Researcher: The target is the bacterial ATP synthase epsilon chain: MVTQFNFELVSPEEKLISESAFQVTIPGQEGDVGVRAGHMSLVISMRPGVVTIQREENSVAEKIFIAGGFADIGQDHVTVLAEEAIPVANLSREKLEAELRDLEDDIKMADNDADIARIQNKKALVGVMLLSLAA

The starting minibinder is: SPEELKREFLRQLIEIAPGVPDRRLVLEALRRQAARLFSAPEVDAVFAGVDPDSAEDAARVRRLLRELLRR

In silico complex, binder last:
């Protein structure tokens, strides 16, 4: 019985993971998708959220925050193309809270709607990162 | 190299793009990734007049990006 599949998680800046996995959970736009070996072929868009990777049946899941991207899912392979990715273990609540305060100051100084929208989008991403630390 | 990683990411995105249900979303992603590698005029030329609801336009974008990647 095949229980492992090849898993890759990459961004434009680095290849974060390239190893076998027992199960991954991917934050799809239409809901979380859990993947084990033998999953039907599927390509999905991802929302900002956490990819979880369980390397062995009884191992602790590794968590990677992603800002969005796409996943190519097959019977023996999953590739996550993340536009931005950082291991949750590398996140700092203190630094994220400081960044959120800086973004709130930046909004006060913004003088057009496009800059405000960009700053609000970044605030939303920082918020999702902070939530990933609480979970 | 940093540039080669960005090129490989774009290649992989091009390969999976036809399977993405939301074509507008993947075209926007393709444009963002191309902008990391190529000049604004080159990127604008690839995406000029693209109808996001047209599979033919999406296929043309992918062909043009592959051509840029060969240079």
């Amino acid at each position: 019985m095949v229980t492992q599949f090849n898993f890759e998680l990459v961004s434009p800046e680095e290849k974060l993971i390239s190893e076998s996995a027992f199960q991954v959970t991917i934050p799809g736009q239409e809901g979380d998708v859990g993947v084990r070996a033998g999953h039907m072929s599927l390509v999905i868009s991802m929302r900002p959220g956490v990819v979880t990777i369980q390397r062995e049946e009884n191992s602790v899941a590794e968590k990677i925050f992603i800002a969005g991207g796409f996943a190519d899912i097959g019977q023996d392979h999953v590739t996550v193309l993340a536009e931005e990715a950082i291991p949750v273990a590398n996140l700092s609540r203190e630094k994220l809270e400081a960044e959120l305060r800086d973004l709130e100051d930046d909004i006060k100084m913004a003088d057009n709607d496009a800059d405000i929208a960009r700053i609000q989008n970044k605030k939303a991403l920082v918020g999702v990162m902070l939530l990933s630390l609480a979970a | 190299s940093p540039e080669e990683l960005k090129r490989e990411f774009l290649r992989q995105l091009i390969e999976i793009a036809p399977g993405v249900p939301d074509r507008r979303l993947v075209l926007e992603a393709l444009r963002r990734q191309a902008a990391r590698l190529f000049s604004a005029p080159e990127v604008d030329a690839v995406f000029a007049g693209v109808d996001p609801d047209s599979a033919e336009d999406a296929a043309r974008v992918r062909r043009l990006l592959r051509e840029l990647l060969r240079r």

Modeller: All structures and binding effects here are inferred by computation, not observed.

Researcher: The first mutant has F9→H and L25→P. In binder helix 1, F9 rests against target V10, S11, P12, L81 and A82, while L25 in helix 2 lies on target F70. What happens?

Modeller: Predicted binding is stronger, so both mutations are carried forward. H9 keeps those contacts except A82, P25 only grazes F70, and binder Q33 gains a hydrogen bond to target E83. That bond may help, but neither mutation can be credited alone.

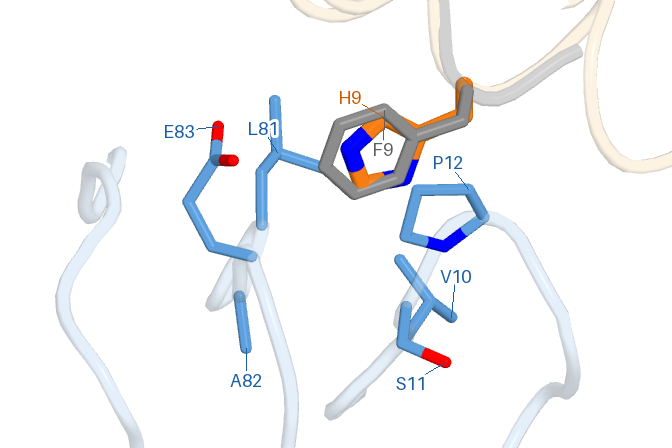
F9→H beside target V10, S11, P12, L81, A82 and E83, with the old side chain gray, the new one orange and target residues blue. The close-ups each come from a single predicted structure, whose polar contacts are dashed; a bond that most other predictions lack is treated as absent in the text.

Researcher: What about G19→I? This helix 1 glycine just brushes target V43.

Modeller: It comes out far behind in the prediction. I19 does settle against V43, so the contacts don't explain the loss. A branched side chain may strain the end of the helix, where glycine's flexibility is often useful.

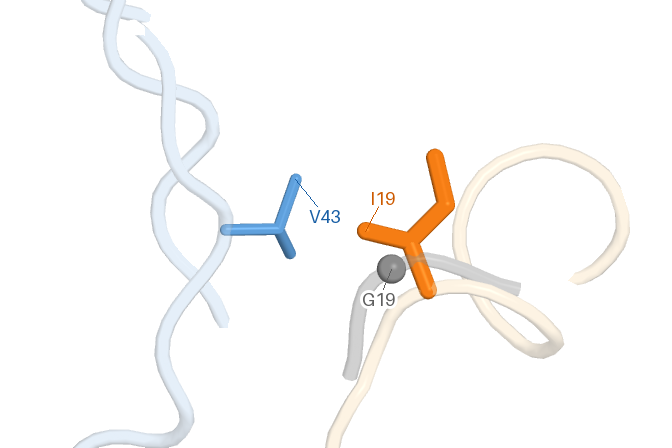
G19→I beside target V43.

Researcher: Next are L13→R and P21→E. Binder L13, in helix 1, lies against target F70 and L81, and P21 in the loop skims target V43.

Modeller: This is a much poorer predicted binder, with no reliable placement on the target. Putting a charge against the hydrophobic F70 and L81 is a plausible cause, though E21 may contribute.

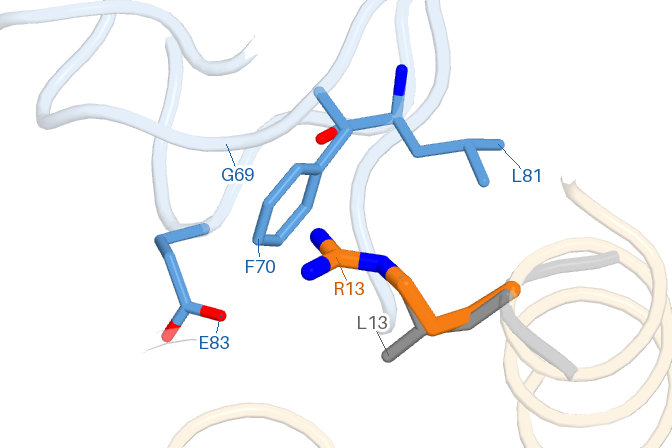
L13→R laid onto the earlier design's pose, near target F70, L81 and E83.

Researcher: And K6→I, P21→G and P25→I? K6 in helix 1 leans on target P12, while the binder's two prolines lightly touch target V43 and F70, respectively.

Modeller: Predicted binding is far weaker, and the docking is uncertain. Glycine may loosen the loop, but the effects of the three mutations can't be separated.

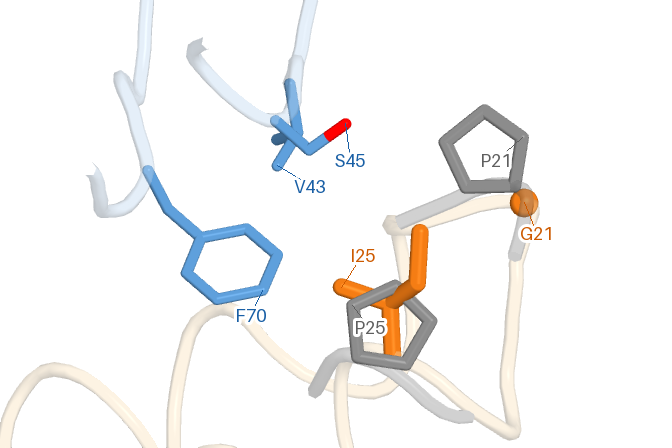
P25→I and P21→G near target V43, S45 and F70.

Researcher: How do I16→L and Q33→E fare? I16 in helix 1 nestles among target V43, F70, D72 and L81, and Q33 in helix 2 hydrogen-bonds to target E83.

Modeller: The mutant is inferior by the score. L16 keeps the same neighbours, but E33 loses the bond and only grazes target P12. Glutamate lacks glutamine's amide donor and would repel E83, which may account for some of the drop.

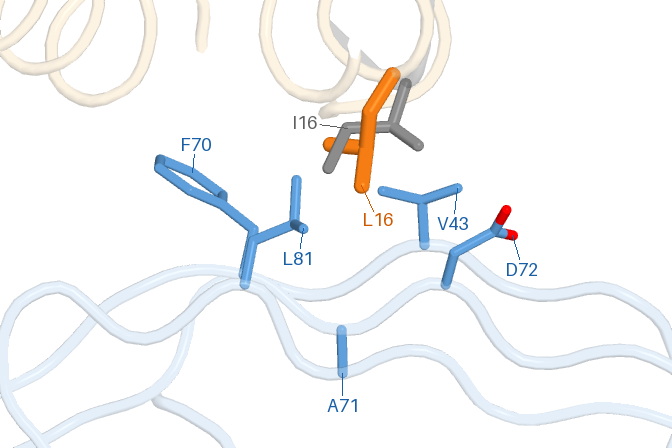
I16→L among target V43, F70, D72 and L81.

Researcher: Suppose the only mutation is L13→A, shortening the binder leucine that meets target F70 and L81.

Modeller: That falls far behind in the prediction, and no dependable pose emerges. This isolates position 13: leucine probably fills a hydrophobic space that alanine's methyl group leaves empty.

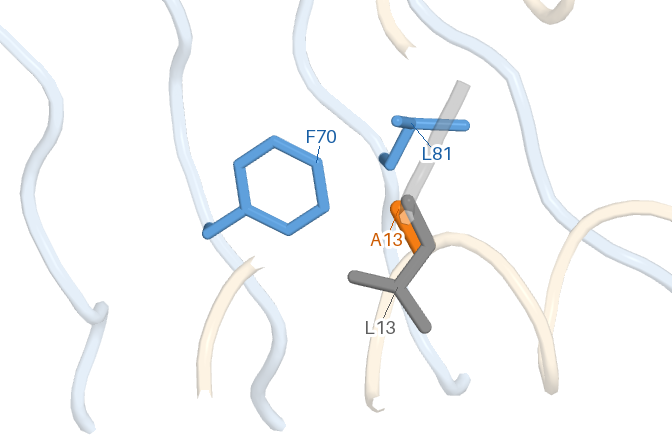
L13→A beside target F70 and L81.

Researcher: Now I16→L is paired with R36→G. I16 sits among target V43, F70, D72 and L81, while R36 in helix 2 lies along target P12 and forms a salt bridge with target E13.

Modeller: Predicted binding is weaker. L16 again keeps its neighbours, while G36 makes no lasting contact. The missing salt bridge is a likely cost, but both mutants with L16 lose ground, so leucine's different shape may matter too.

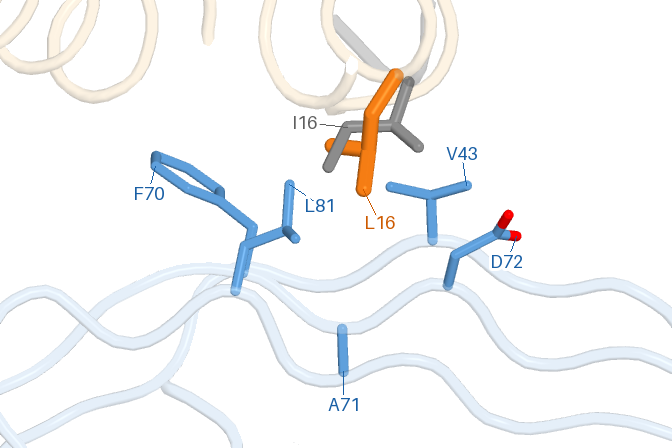
I16→L beside target V43, F70, A71, D72 and L81.

Researcher: What does I16→W do alone, in that same spot among target V43, F70, D72 and L81?

Modeller: It makes a far poorer predicted binder, whose position on the target is unresolved. Tryptophan is hydrophobic, but its double ring is probably too large for the space isoleucine occupies.

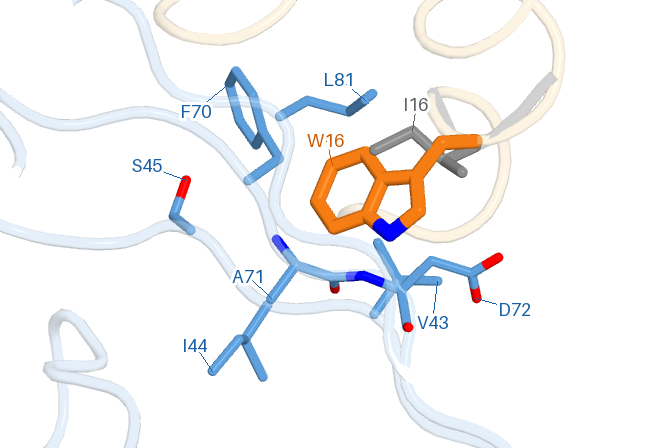
I16→W laid onto the earlier design's pose, near target V43, F70, D72 and L81.

Researcher: Take L5→K with R32→V. L5 in helix 1 skims target P12, E13 and E14, and R32 in helix 2 makes a salt bridge with target E83.

Modeller: By the score, it is far inferior. K5 lies against target E13, but V32 has no stable partner. Binder K6 also loses target P12, and Q33 loses its bond to E83. Giving up both polar links to E83 probably outweighs anything the lysine adds.

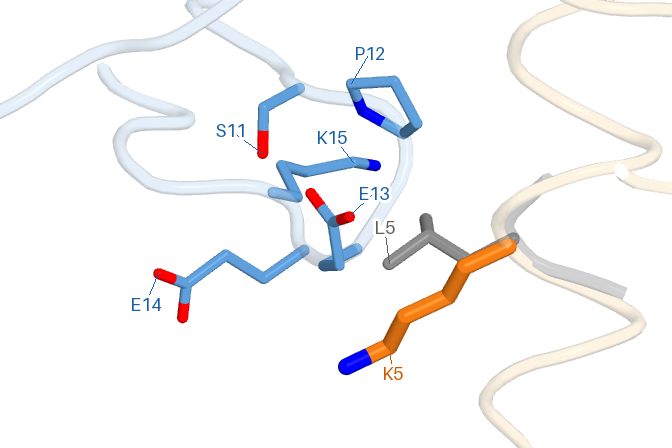
L5→K beside target P12, E13 and E14.

Researcher: And L5→A with R36→Y? L5 has those light contacts with target P12, E13 and E14, and R36 touches target P12 while pairing with E13.

Modeller: Predicted binding is much weaker. A5 still grazes P12 and E13, and Y36 rests on P12, but the salt bridge is gone. Tyrosine seems to replace arginine's nonpolar contact without its charge, although trimming L5 may also hurt.

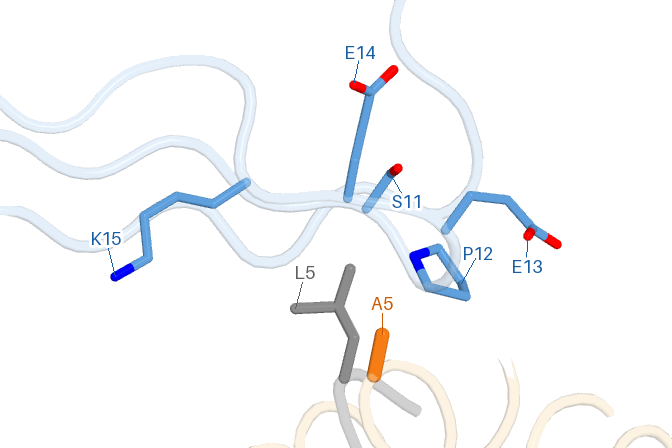
L5→A beside target P12, E13 and E14.

Researcher: What about Q12→R? This helix 1 glutamine lies against target L81.

Modeller: It comes out ahead in the prediction and joins the best design so far. R12 keeps the L81 contact and adds a salt bridge to target E8 and a hydrogen bond to target T79. Arginine likely suits this spot because its long stem covers the leucine while its charged tip reaches polar partners.

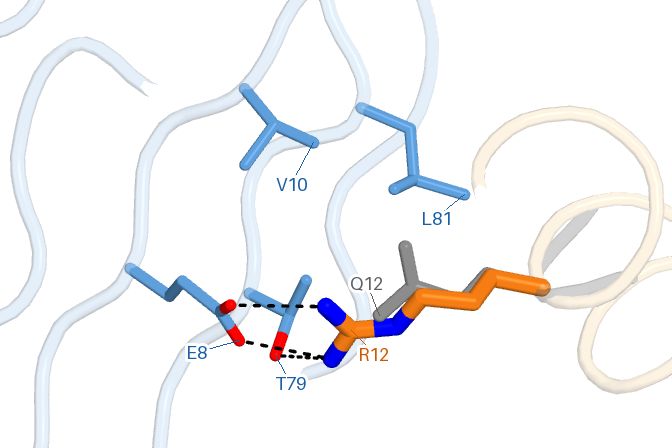
Q12→R beside target E8, V10, T79 and L81.

Researcher: Next come V20→S and R32→Y. V20 in the binder's loop touches target F70, and R32 pairs with target E83.

Modeller: The result is a much poorer predicted binder. S20 only brushes target V43 and F70, Y32 finds no steady partner, and binder Q33 loses its bond to E83. Both hydrophobic cover and charge pairing shrink, and either could be responsible.

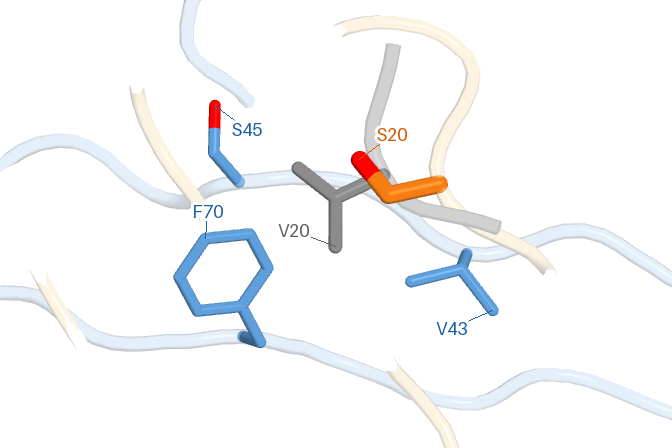
V20→S near target V43, S45 and F70.

Researcher: How about A29→E with R32→A? Binder A29, in helix 2, sits against target F70, close to the salt bridge between R32 and target E83.

Modeller: That lands far behind in the prediction. E29 touches F70 and E83, bringing negative charges together. A32 has no lasting contact, and binder Q33's hydrogen bond disappears. Attraction to E83 has probably turned into repulsion.

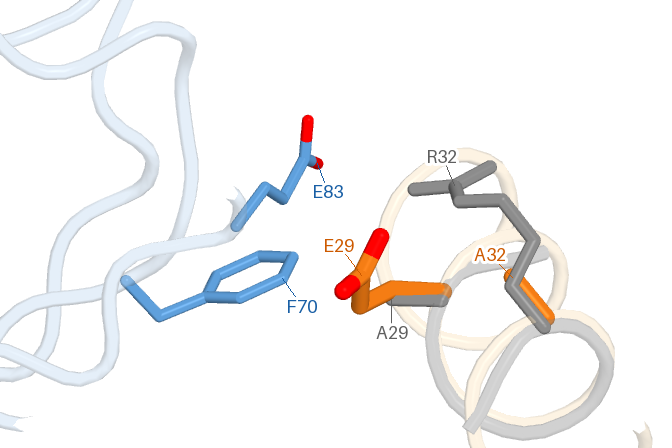
A29→E and R32→A beside target F70 and E83.

Researcher: Consider P2→M, L13→F and R36→M. P2 in helix 1 grazes target P12, L13 meets target F70 and L81, and R36 engages target P12 and E13.

Modeller: Predicted binding is far weaker despite added contacts. M2 reaches target E13, F13 extends to target E83, and binder K6 and H9 hydrogen-bond to the target backbone at P12 and A82, respectively. However, M36 keeps only P12, and the bonds from binder R12 to target T79 and binder Q33 to E83 are lost. The bulkier F13 may shift the helices, and the missing salt bridge may add to the cost.

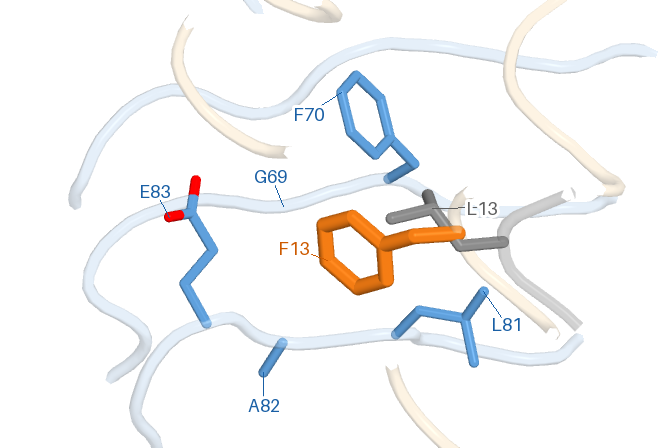
L13→F beside target F70, L81, A82 and E83.

Researcher: What of H9→Y with V26→S? H9 lies against target V10, S11, P12 and L81, and V26 in helix 2 rests on target F70.

Modeller: This mutant is far inferior by the score. Y9 adds target A82 and a hydrogen bond to the L81 backbone, but S26 scarcely reaches F70. Binder R12 and Q33 lose their bonds to target T79 and E83. Tyrosine may displace its neighbours, while serine offers F70 little hydrophobic surface.

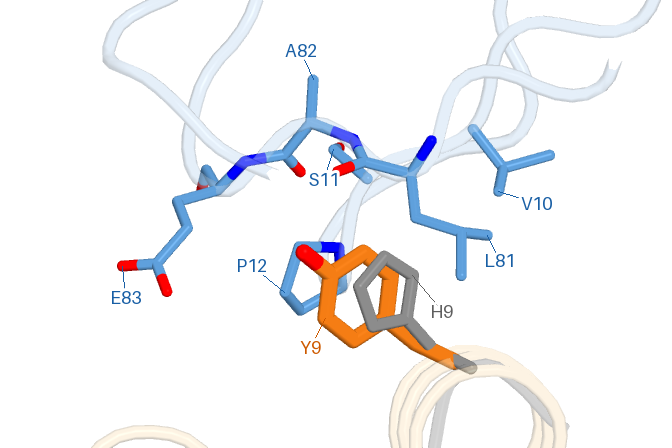
H9→Y beside target V10, S11, P12, L81 and A82.

Researcher: And K6→A with H9→F? K6 leans on target P12, and H9 covers target V10, S11, P12 and L81.

Modeller: Predicted binding is about the same, and the best design so far stays as it is. A6 makes a backbone-to-backbone hydrogen bond with P12, while F9 keeps histidine's contacts and adds target A82 and E83. Either ring seems acceptable at position 9, unless the two mutations offset each other.

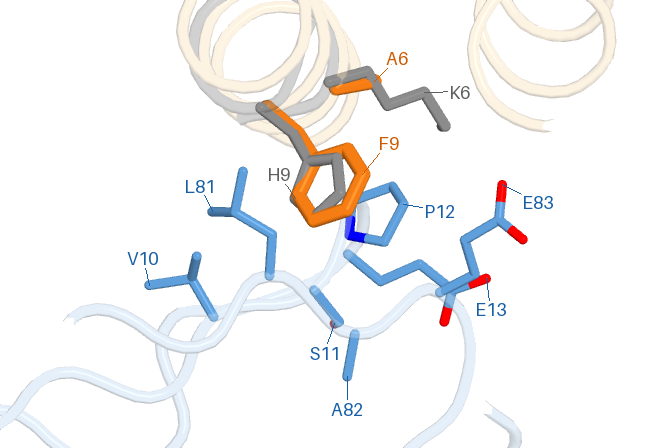
H9→F and K6→A near target V10, S11, P12, L81, A82 and E83.

Researcher: Now take P2→F, H9→Y and Q33→K. P2 skims target P12, H9 lies on target V10 through P12 and L81, and Q33 hydrogen-bonds to target E83.

Modeller: It is a far poorer predicted binder. F2 has no steady contact, Y9 hydrogen-bonds to the backbone of target L81 and A82, and K33 forms a salt bridge with E83. Yet binder K6 and R36 slip off target P12, and R12 loses target T79. Both Y9 mutants lose that T79 bond, hinting that tyrosine's hydroxyl shifts the binder, though it is never changed alone.

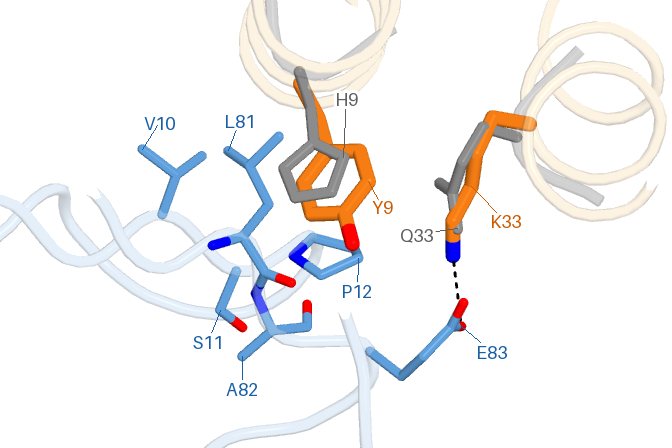
H9→Y and Q33→K near target P12, L81, A82 and E83.

Researcher: What happens with P21→A, P25→E and V26→I? Binder P21 grazes target V43, P25 grazes target F70, and V26 rests against F70.

Modeller: The mutant comes out ahead in the prediction, and all three mutations are kept. A21 makes no lasting contact, E25 lies against F70 and hydrogen-bonds to target S45, and I26 stays on F70. The new bond and fuller cover of the ring may explain the gain, but no mutation is isolated.

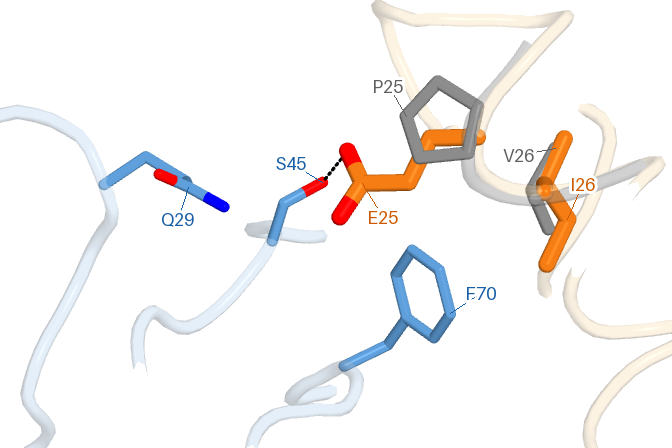
P25→E and V26→I near target Q29, S45 and F70.

Researcher: Which design is best overall?

Modeller: That one, which carries F9→H, Q12→R, P21→A, L25→E and V26→I relative to the start. Its predicted binding is far stronger than the starting design's, and its modelled interface is confident.

Its sequence is: SPEELKREHLRRLIEIAPGVADRREILEALRRQAARLFSAPEVDAVFAGVDPDSAEDAARVRRLLRELLRR

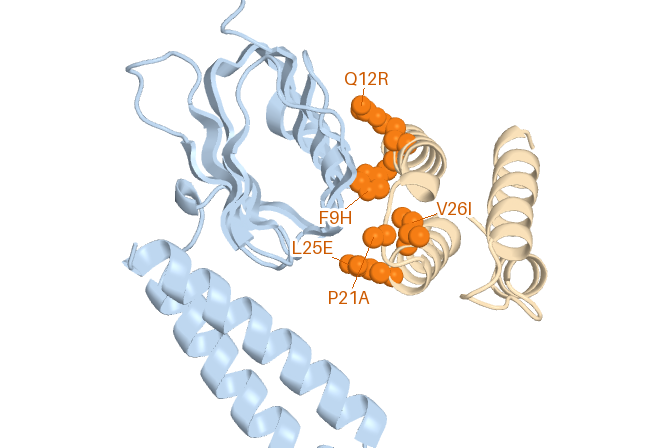
The final complex, with the target pale blue, the binder pale orange and side chains that differ from the start as orange spheres.

Researcher: So what does this target want from a binder?

Modeller: The predictions favor well-fitted hydrophobic side chains over target V43, F70 and L81. On the binder, that means leucine at 13 and isoleucine at 16, with V20, I26 and A29 around F70. Histidine or phenylalanine at 9 covers target V10 through P12, with K6 alongside.

Around that patch, they favor arginines at binder 12, 32 and 36, pairing with target E8, E83 and E13, respectively. Binder Q33 and E25 add hydrogen bonds to target E83 and S45.

The clearest things to avoid are alanine at 13, tryptophan at 16 and isoleucine at 19. Mutants with several mutations also argue against arginine or phenylalanine at 13, tyrosine at 9, serine at 20 or 26, acidic residues facing target E83, and losing R32 or R36. Extra contacts tend not to improve predicted binding when established ones are lost along the way.